# Side-chain swaps in a minibinder against an ArsR family regulator

The target is an ArsR family transcriptional regulator from Eubacteriales.

Target sequence: MLPALFKALSDETRREILCLLQNGAMNAGSISEELKIAPNKLTYHLNLLKEADLILEYKVKNYVYYEQNITLLDEAIIWLENLKQKR

Starting binder sequence: DNEDRPELQAELDSLSEEDLYGSFAAFIKIAKKYGADLKKLYSAMKEVLSDKNFEVFEKAFKLIVLN

The predicted pose of the binder on its target:
């Protein structure tokens, strides 16, 4: 869990996407415009973030929205606590 | 057979110092914003991370959480 999480966080573009999403959910077009990232390149990064469970994807009418996965943080802390106990 | 700690160590060791710090900073900022248990996070990272990696984590943590 955490290895995959930090692999996803290792890229500055993906960190910028997450920072932008701290302010609330955004559709792909808005993210592309704000960060000036080509749509196909943005899709690549969004897929990596989804695979790491760092963001959630959902549809509202004709738009696909992304938001940070806040439950991941609690899961990450639990994972770390379990790792501490394995001796 | 649990490889989670060695796998985490290997991933973090593959990162540049800039990306390691940035990754920790991003994680800490999100944790702080959403009210995660920061004391538990700090304690767990201290126990799990190598001394070298924890020094980088602690630098980011002090800046983001304690300022």
């Amino acid at each position: 869990m955490l290895p995959a999480l930090f692999k996803a966080l290792s890229d500055e573009t993906r960190r910028e996407i997450l920072c932008l999403l701290q302010n609330g959910a955004m559709n792909a077009g808005s993210i592309s415009e704000e960060l000036k990232i080509a749509p196909n390149k943005l899709t690549y990064h969004l897929n990596l973030l989804k695979e790491a469970d760092l963001i959630l994807e959902y549809k509202v009418k004709n738009y696909v929205y992304y938001e940070q996965n806040i439950t991941l943080l609690d899961e990450a802390i639990i994972w770390l606590e379990n790792l501490k106990q394995k001796r | 057979d649990n490889e989670d700690r060695p796998e985490l160590q290997a991933e973090l060791d593959s990162l540049s110092e800039e990306d390691l710090y940035g990754s920790f900073a991003a994680f800490i900022k999100i944790a702080k914003k959403y009210g995660a248990d920061l004391k538990k996070l700090y304690s767990a990272m201290k126990e799990v991370l190598s001394d070298k990696n924890f020094e980088v984590f602690e630098k980011a943590f002090k800046l983001i959480v304690l300022n």

All structures are computed, and every statement about binding is a prediction drawn from the modelled interface, not a measurement.

## Design 1: E11→L + G22→I

In the model, E11→L + G22→I appears to compromise binding severely. In the starting binder, E11 on helix 1 rests against target K7, and G22 on helix 2 only grazes target R15. The variant cannot be placed reliably on the target, so its contacts offer no explanation. The starting sequence remains the working design.

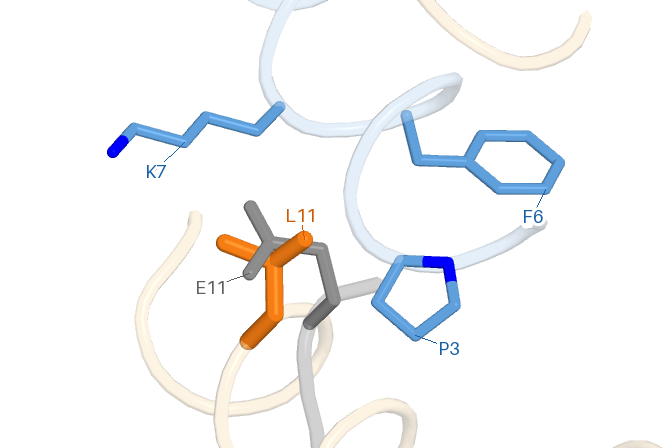
E11→L near target P3, F6 and K7, with the old side chain in gray, the new one in orange and target residues in blue. Throughout, dashed lines are the polar contacts of just the one model drawn; only those that persist from model to model count as bonds in the text.

## Design 2: D37→F

D37→F is predicted to weaken binding to the target greatly. Binder D37 lies in the loop between helices 2 and 3, at the edge of target I77, and the variant has no dependable bound structure. Aspartate often stabilizes turns and helix starts, so the swap may disturb the binder's own shape. It is discarded.

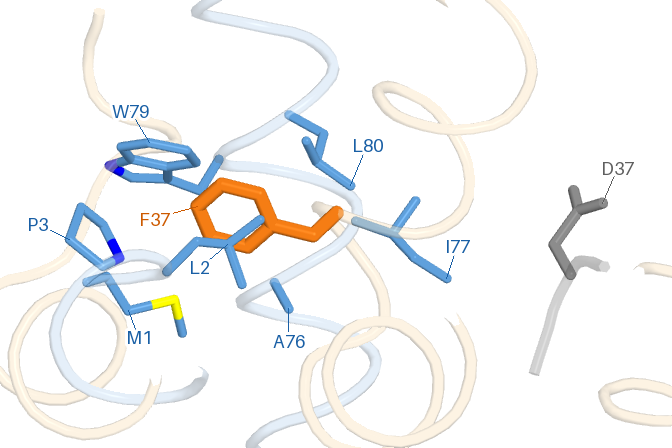
D37→F, laid onto the earlier design's pose, with target M1, L2, P3, A76, I77, W79 and L80.

## Design 3: S43→W + A44→Y

If the binder acquires S43→W + A44→Y, the complex is expected to be far less stable. On helix 3, A44 sits against target L80, while S43 skims target K84. Two adjacent aromatic rings may be too bulky here, although the variant's placement is too uncertain to show this. Neither swap is kept.

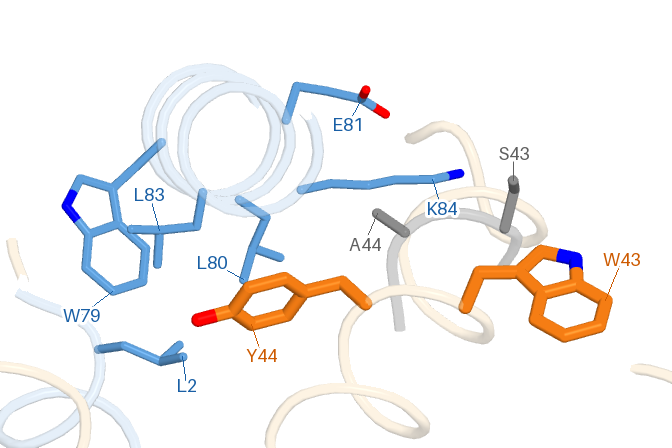
S43→W + A44→Y with target L2, W79, L80, E81, L83 and K84.

## Design 4: S23→A + A31→M

With S23→A + A31→M, predicted binding improves on the working design. Binder position 23 stays against target L9 but gives up its hydrogen bond to that residue's backbone and its contact with target F6. Further along helix 2, A31 hardly reaches target L73, whereas M31 lies against both L73 and I77. Binder D4 also gains target L83, and binder L8 gains target F6.

Covering more hydrophobic surface plausibly outweighs the lost hydrogen bond, though the effects of the two swaps are not separated. Both enter the working design.

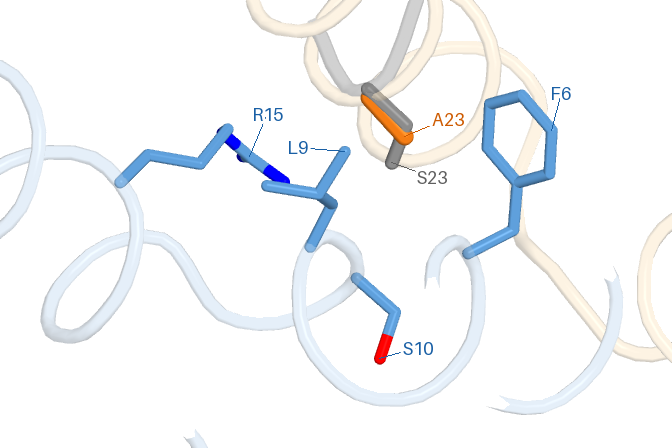
S23→A with target F6, L9, S10 and R15.

## Design 5: R5→K + E47→D

Against the working design, the R5→K + E47→D variant loses on predicted affinity. Binder K5 still touches target L83 but lacks the arginine's hydrogen bond to its backbone, and binder D4 loses L83 altogether. Binder D47 keeps the contact with target K84 and forms a salt bridge to it, which does not rescue the pair. Both swaps are dropped.

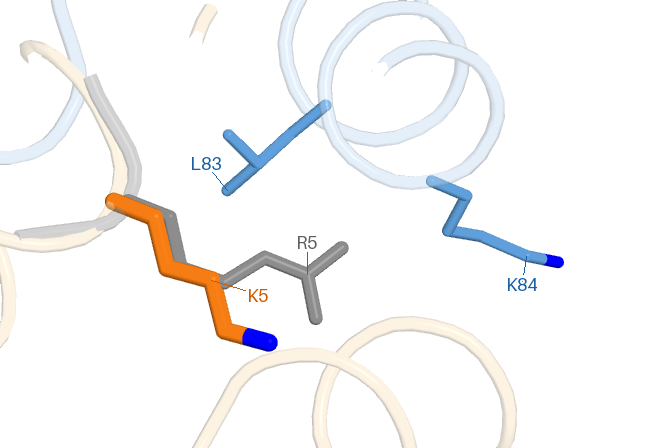
R5→K beside target L83 and K84.

## Design 6: K33→L + V48→I

As modelled, K33→L + V48→I appears to compromise binding. Binder K33 donates a hydrogen bond to the backbone of target Q22, whereas leucine can only lean on that residue. Binder I48 meets target L80 and L83 just as valine does, and binder S43 gains a hydrogen bond to target K84. These mixed changes single out neither swap, and the working design stands.

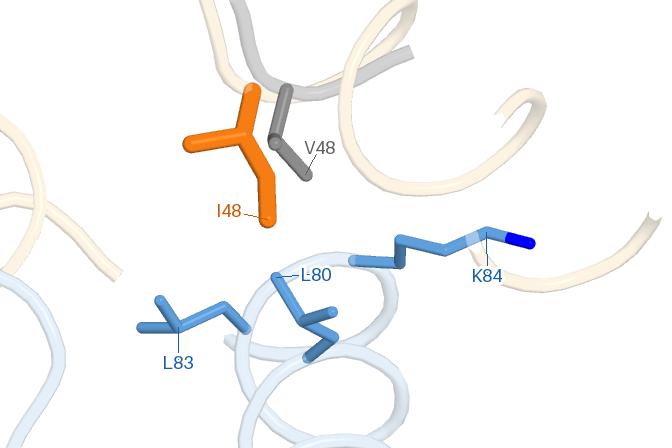
V48→I with target L80, L83 and K84.

## Design 7: L8→Y + K33→E

L8→Y + K33→E sharply weakens computed binding, leaving no reliable bound arrangement. In the working design, L8 nestles among target L2, P3, F6 and W79, a nonpolar cluster that may not accept a larger ring bearing a hydroxyl. Glutamate at binder position 33 also cannot donate lysine's hydrogen bond to target Q22. Either could be responsible, and neither is retained.

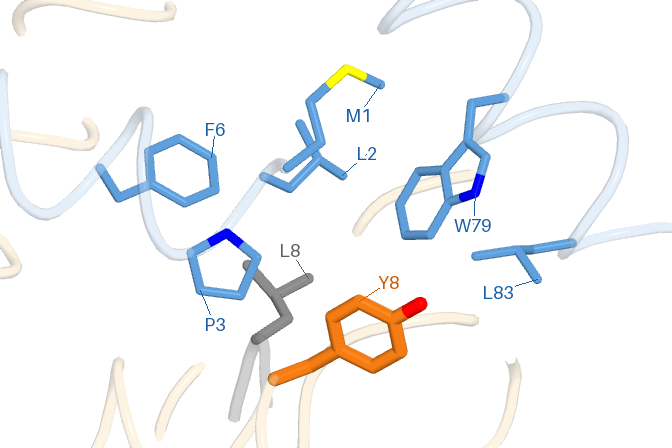
L8→Y among target M1, L2, P3, F6, W79 and L83.

## Design 8: A23→T + A36→I

With A23→T + A36→I in the binder, the complex is predicted to be much less stable. T23 recovers the contact with target F6 and the backbone hydrogen bond to target L9 that serine makes. In the loop, I36 touches target I77 where alanine touches target L73. Elsewhere, binder R5 loses its hold on target L83, and binder F27 parts from target A76. One or both branched side chains may push the binder out of position. The pair is rejected.

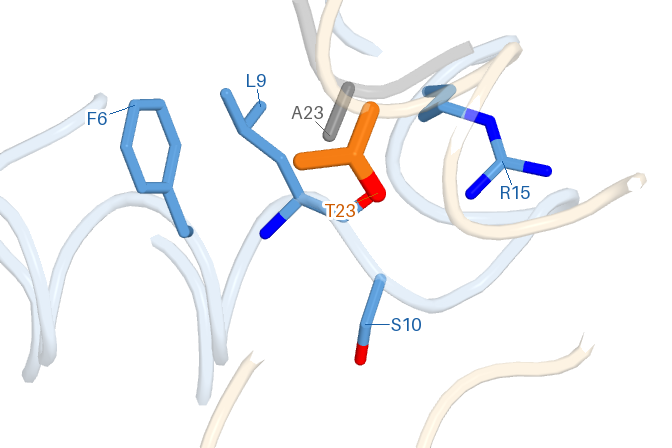
A23→T with target F6, L9, S10 and R15.

## Design 9: D1→S + A44→L

Relative to the working design, D1→S + A44→L improves predicted binding greatly. Binder A44 reaches only target L80, but leucine spans target I77, L80, E81 and K84, along one face of a helix. Binder A26 gains target L9, while binder D4 loses target L83.

Binder position 1 makes no lasting contact with either side chain, so fuller packing by leucine is the likelier cause, although it is not tested alone. Both swaps are carried forward.

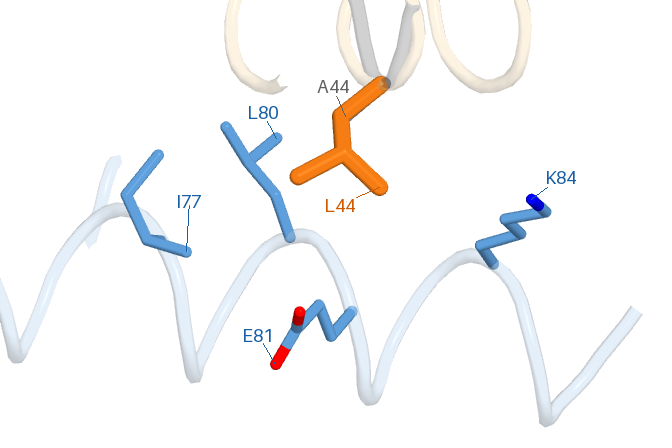
A44→L with target I77, L80, E81 and K84.

## Design 10: Y34→N

The Y34→N variant roughly ties with the working design on predicted affinity. Binder Y34 hydrogen-bonds to target Q68 and lies against Q68, I70 and L73, of which asparagine keeps only L73. The contacts do not explain why this loss costs so little. Tyrosine stays.

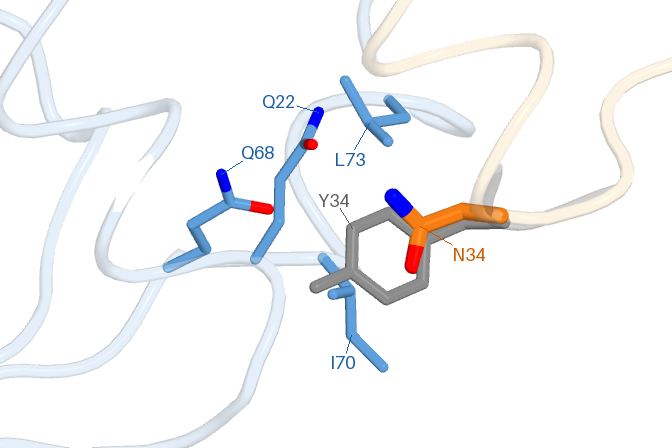
Y34→N with target Q22, Q68, I70 and L73.

## Design 11: M31→F + L41→W

By the computation, M31→F + L41→W appears to impair binding. The aromatic rings find no new partners: F31 still meets target L73 and I77, and W41 still meets I77. Around them, binder D19 gains a salt bridge with target R15 and some packing is added, but binder A26 loses target L9 and binder Y34 loses packing against target Q68. The extra bulk seems to shift the interface without improving its fit, and the swaps are set aside.

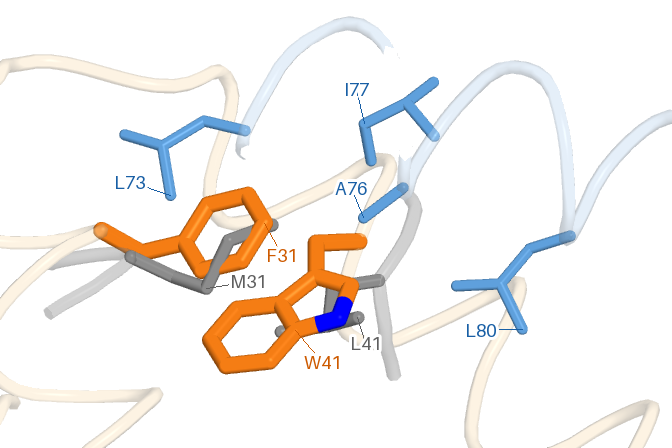
M31→F + L41→W with target L73, A76, I77 and L80.

## Design 12: A36→K

A36→K is predicted to strengthen binding to the target. In the working design, this loop alanine has no persistent partner. Lysine lies along target L73 and forms a salt bridge with target D74, so its hydrocarbon stem and charged tip seem to suit a nonpolar patch with an acidic edge. The gain comes despite lost packing of binder A26 on target L9 and binder Y34 on target Q68. K36 joins the working design.

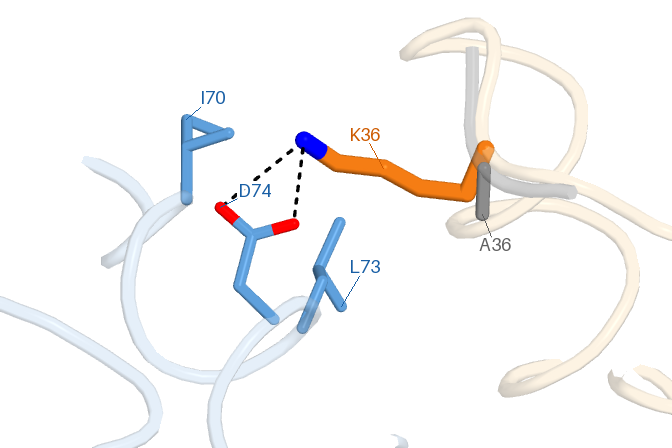
A36→K with target I70, L73 and D74.

## Design 13: R5→K + I30→M

If the binder takes on R5→K + I30→M, the complex is expected to be about as stable as before. K5 again lacks the hydrogen bond to the backbone of target L83. M30 keeps target L73 and adds target L54, while binder V48 picks up target L80. The effects may cancel, or each may be small. Neither swap is adopted.

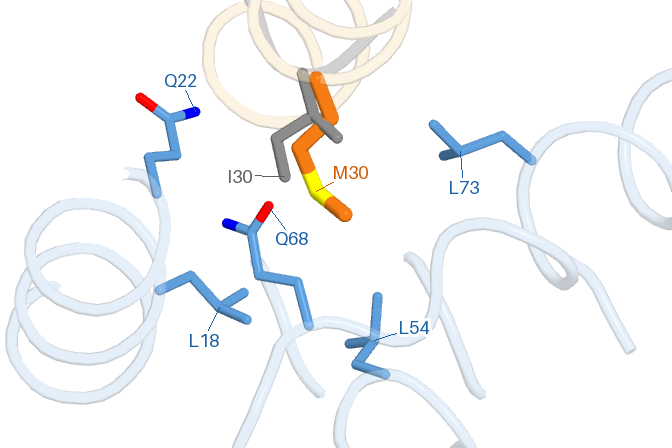
I30→M with target L18, Q22, L54, Q68 and L73.

## Design 14: D4→Y

With D4→Y, predicted binding deteriorates relative to the working design. Both side chains rest on target W79, so the contacts do not account for the decline. An aromatic neighbor on the target does not guarantee a benefit from a second ring. The binder keeps D4.

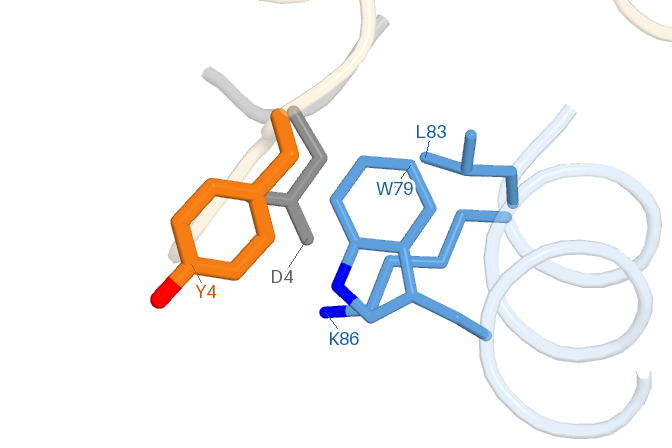
D4→Y near target W79, L83 and K86.

## Design 15: A26→Q + K33→N

Against the working design, the A26→Q + K33→N variant is about level on computed affinity. Binder A26 touches only target R15, while glutamine also reaches target L9 and L18. Binder N33 preserves the contact with target Q22, and binder Y34 regains packing against target Q68. The wider footprint brings no clear advantage, and the working design is unchanged.

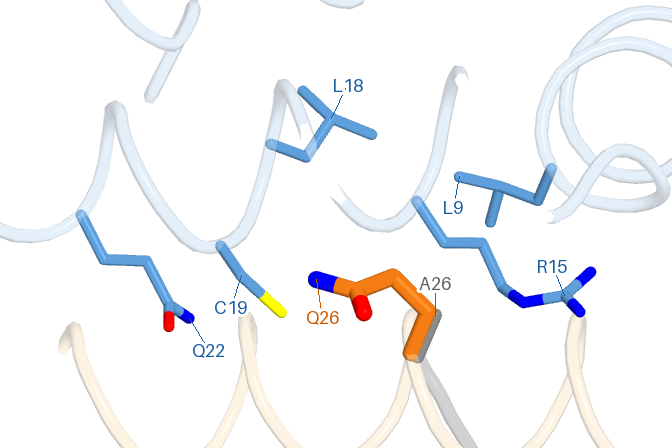
A26→Q with target L9, R15, L18, C19 and Q22.

## Design 16: I30→M

In the model, I30→M alone appears to be neutral. Methionine again adds target L54 to the contact with target L73, and binder Y34 settles against target Q68. Comparison with design 13 suggests that R5→K also costs little, which points toward E47→D in design 5, although the background there differs. The binder retains I30.

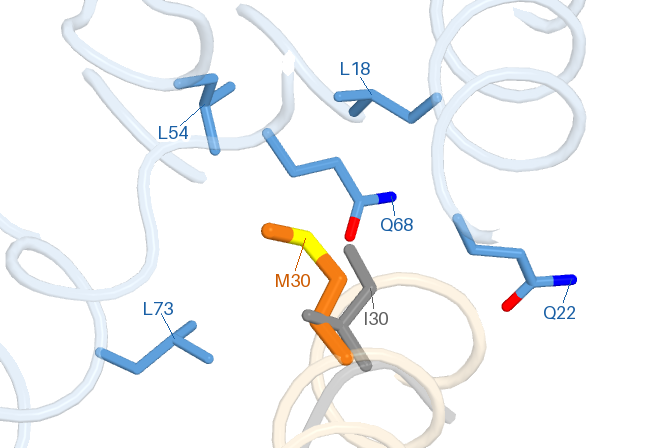
I30→M beside target L18, Q22, L54, Q68 and L73.

## Design 17: Q9→N + E11→T

Q9→N + E11→T leaves predicted binding essentially unchanged. Binder position 9 has no stable contact before or after. The shorter T11 keeps target P3 but loses target K7, while binder D19 gains target S10. The contact with K7 therefore seems dispensable. The swaps are not carried forward.

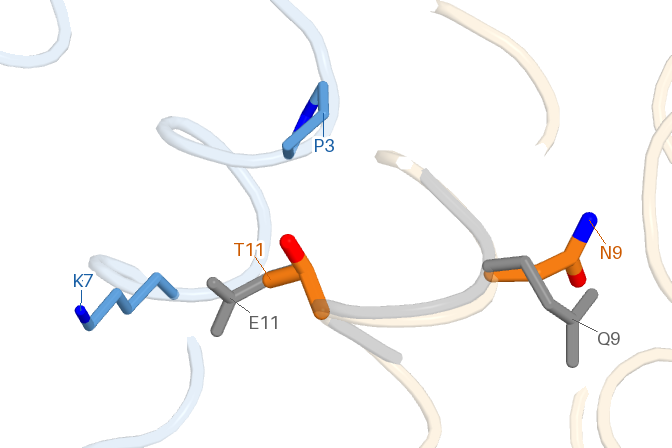
Q9→N + E11→T with target P3 and K7.

## Design 18: L41→W + V48→W

Should the binder acquire L41→W + V48→W, the modelled complex becomes far less stable. Binder L41 touches only target I77, whereas W41 also reaches target L2, L73, A76 and L80. W48 keeps target L83 and trades target K84 for L80. Despite some gains elsewhere, binder R5, L8 and F27 lose packing against target L83, F6 and A76, respectively. The tryptophans may wedge established contacts apart, and both are discarded.

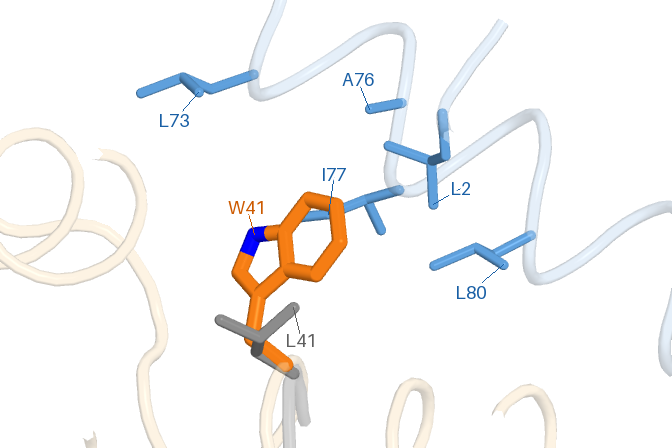
L41→W among target L2, L73, A76, I77 and L80.

## Design 19: E11→H + K36→S

For E11→H + K36→S, predicted binding falls far below that of the working design. S36 forfeits the salt bridge with target D74 and scarcely reaches target L73. H11 keeps target K7, exchanges target P3 for F6 and hydrogen-bonds to target S10, while binder L8 loses target W79. New salt bridges to target K7 and R15 do not compensate. The result fits the value of K36 in design 12, though histidine may share the blame. Neither swap is kept.

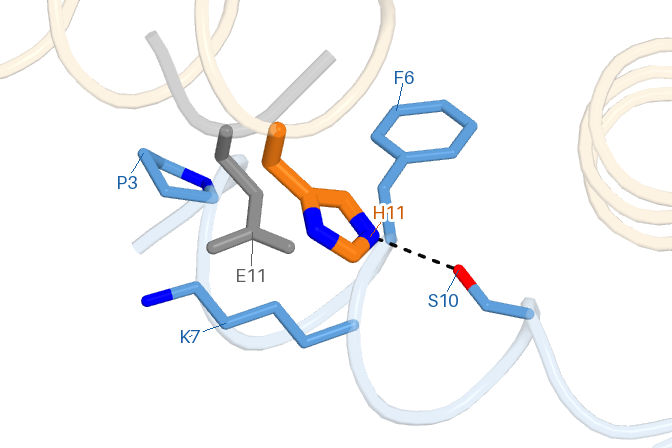
E11→H with target P3, F6, K7 and S10.

## What the target wants from a binder

The best design overall is design 12, which carries D1→S + S23→A + A31→M + A36→K + A44→L and is predicted to bind far better than the start.

Final binder sequence: SNEDRPELQAELDSLSEEDLYGAFAAFIKIMKKYGKDLKKLYSLMKEVLSDKNFEVFEKAFKLIVLN

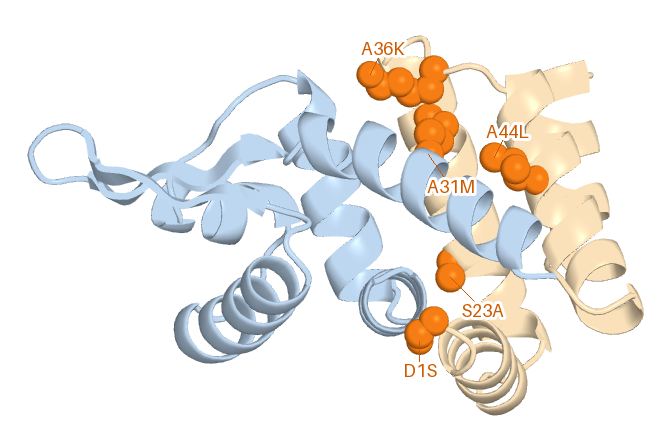
The final complex, with the target in pale blue, the binder in pale orange and side chains that differ from the start as orange spheres.

The predictions favor a hydrophobic binder face covering two target patches. Binder L8, L12, F24, F27 and M45 surround target F6, while binder M31, L41 and L44 cover the helical stretch of target L73, I77 and L80. Medium-sized nonpolar side chains are favored over alanine at binder positions 31 and 44, together with a small residue at 23, although each of these arrives in a paired swap.

At the rim, the predictions favor lysine at binder position 36, facing target D74, the only gain isolated to a single swap. Binder K40 similarly pairs with target E81. Positions 9, 26, 30 and 34 of the binder tolerate the alternatives tried.

The predictions disfavor added aromatic bulk: every design introducing such a ring, at binder position 4, 8, 11, 31, 37, 41, 43, 44 or 48, fares worse, though most carry a second swap. Extra contacts alone do not ensure better predicted binding, particularly when established packing is lost elsewhere.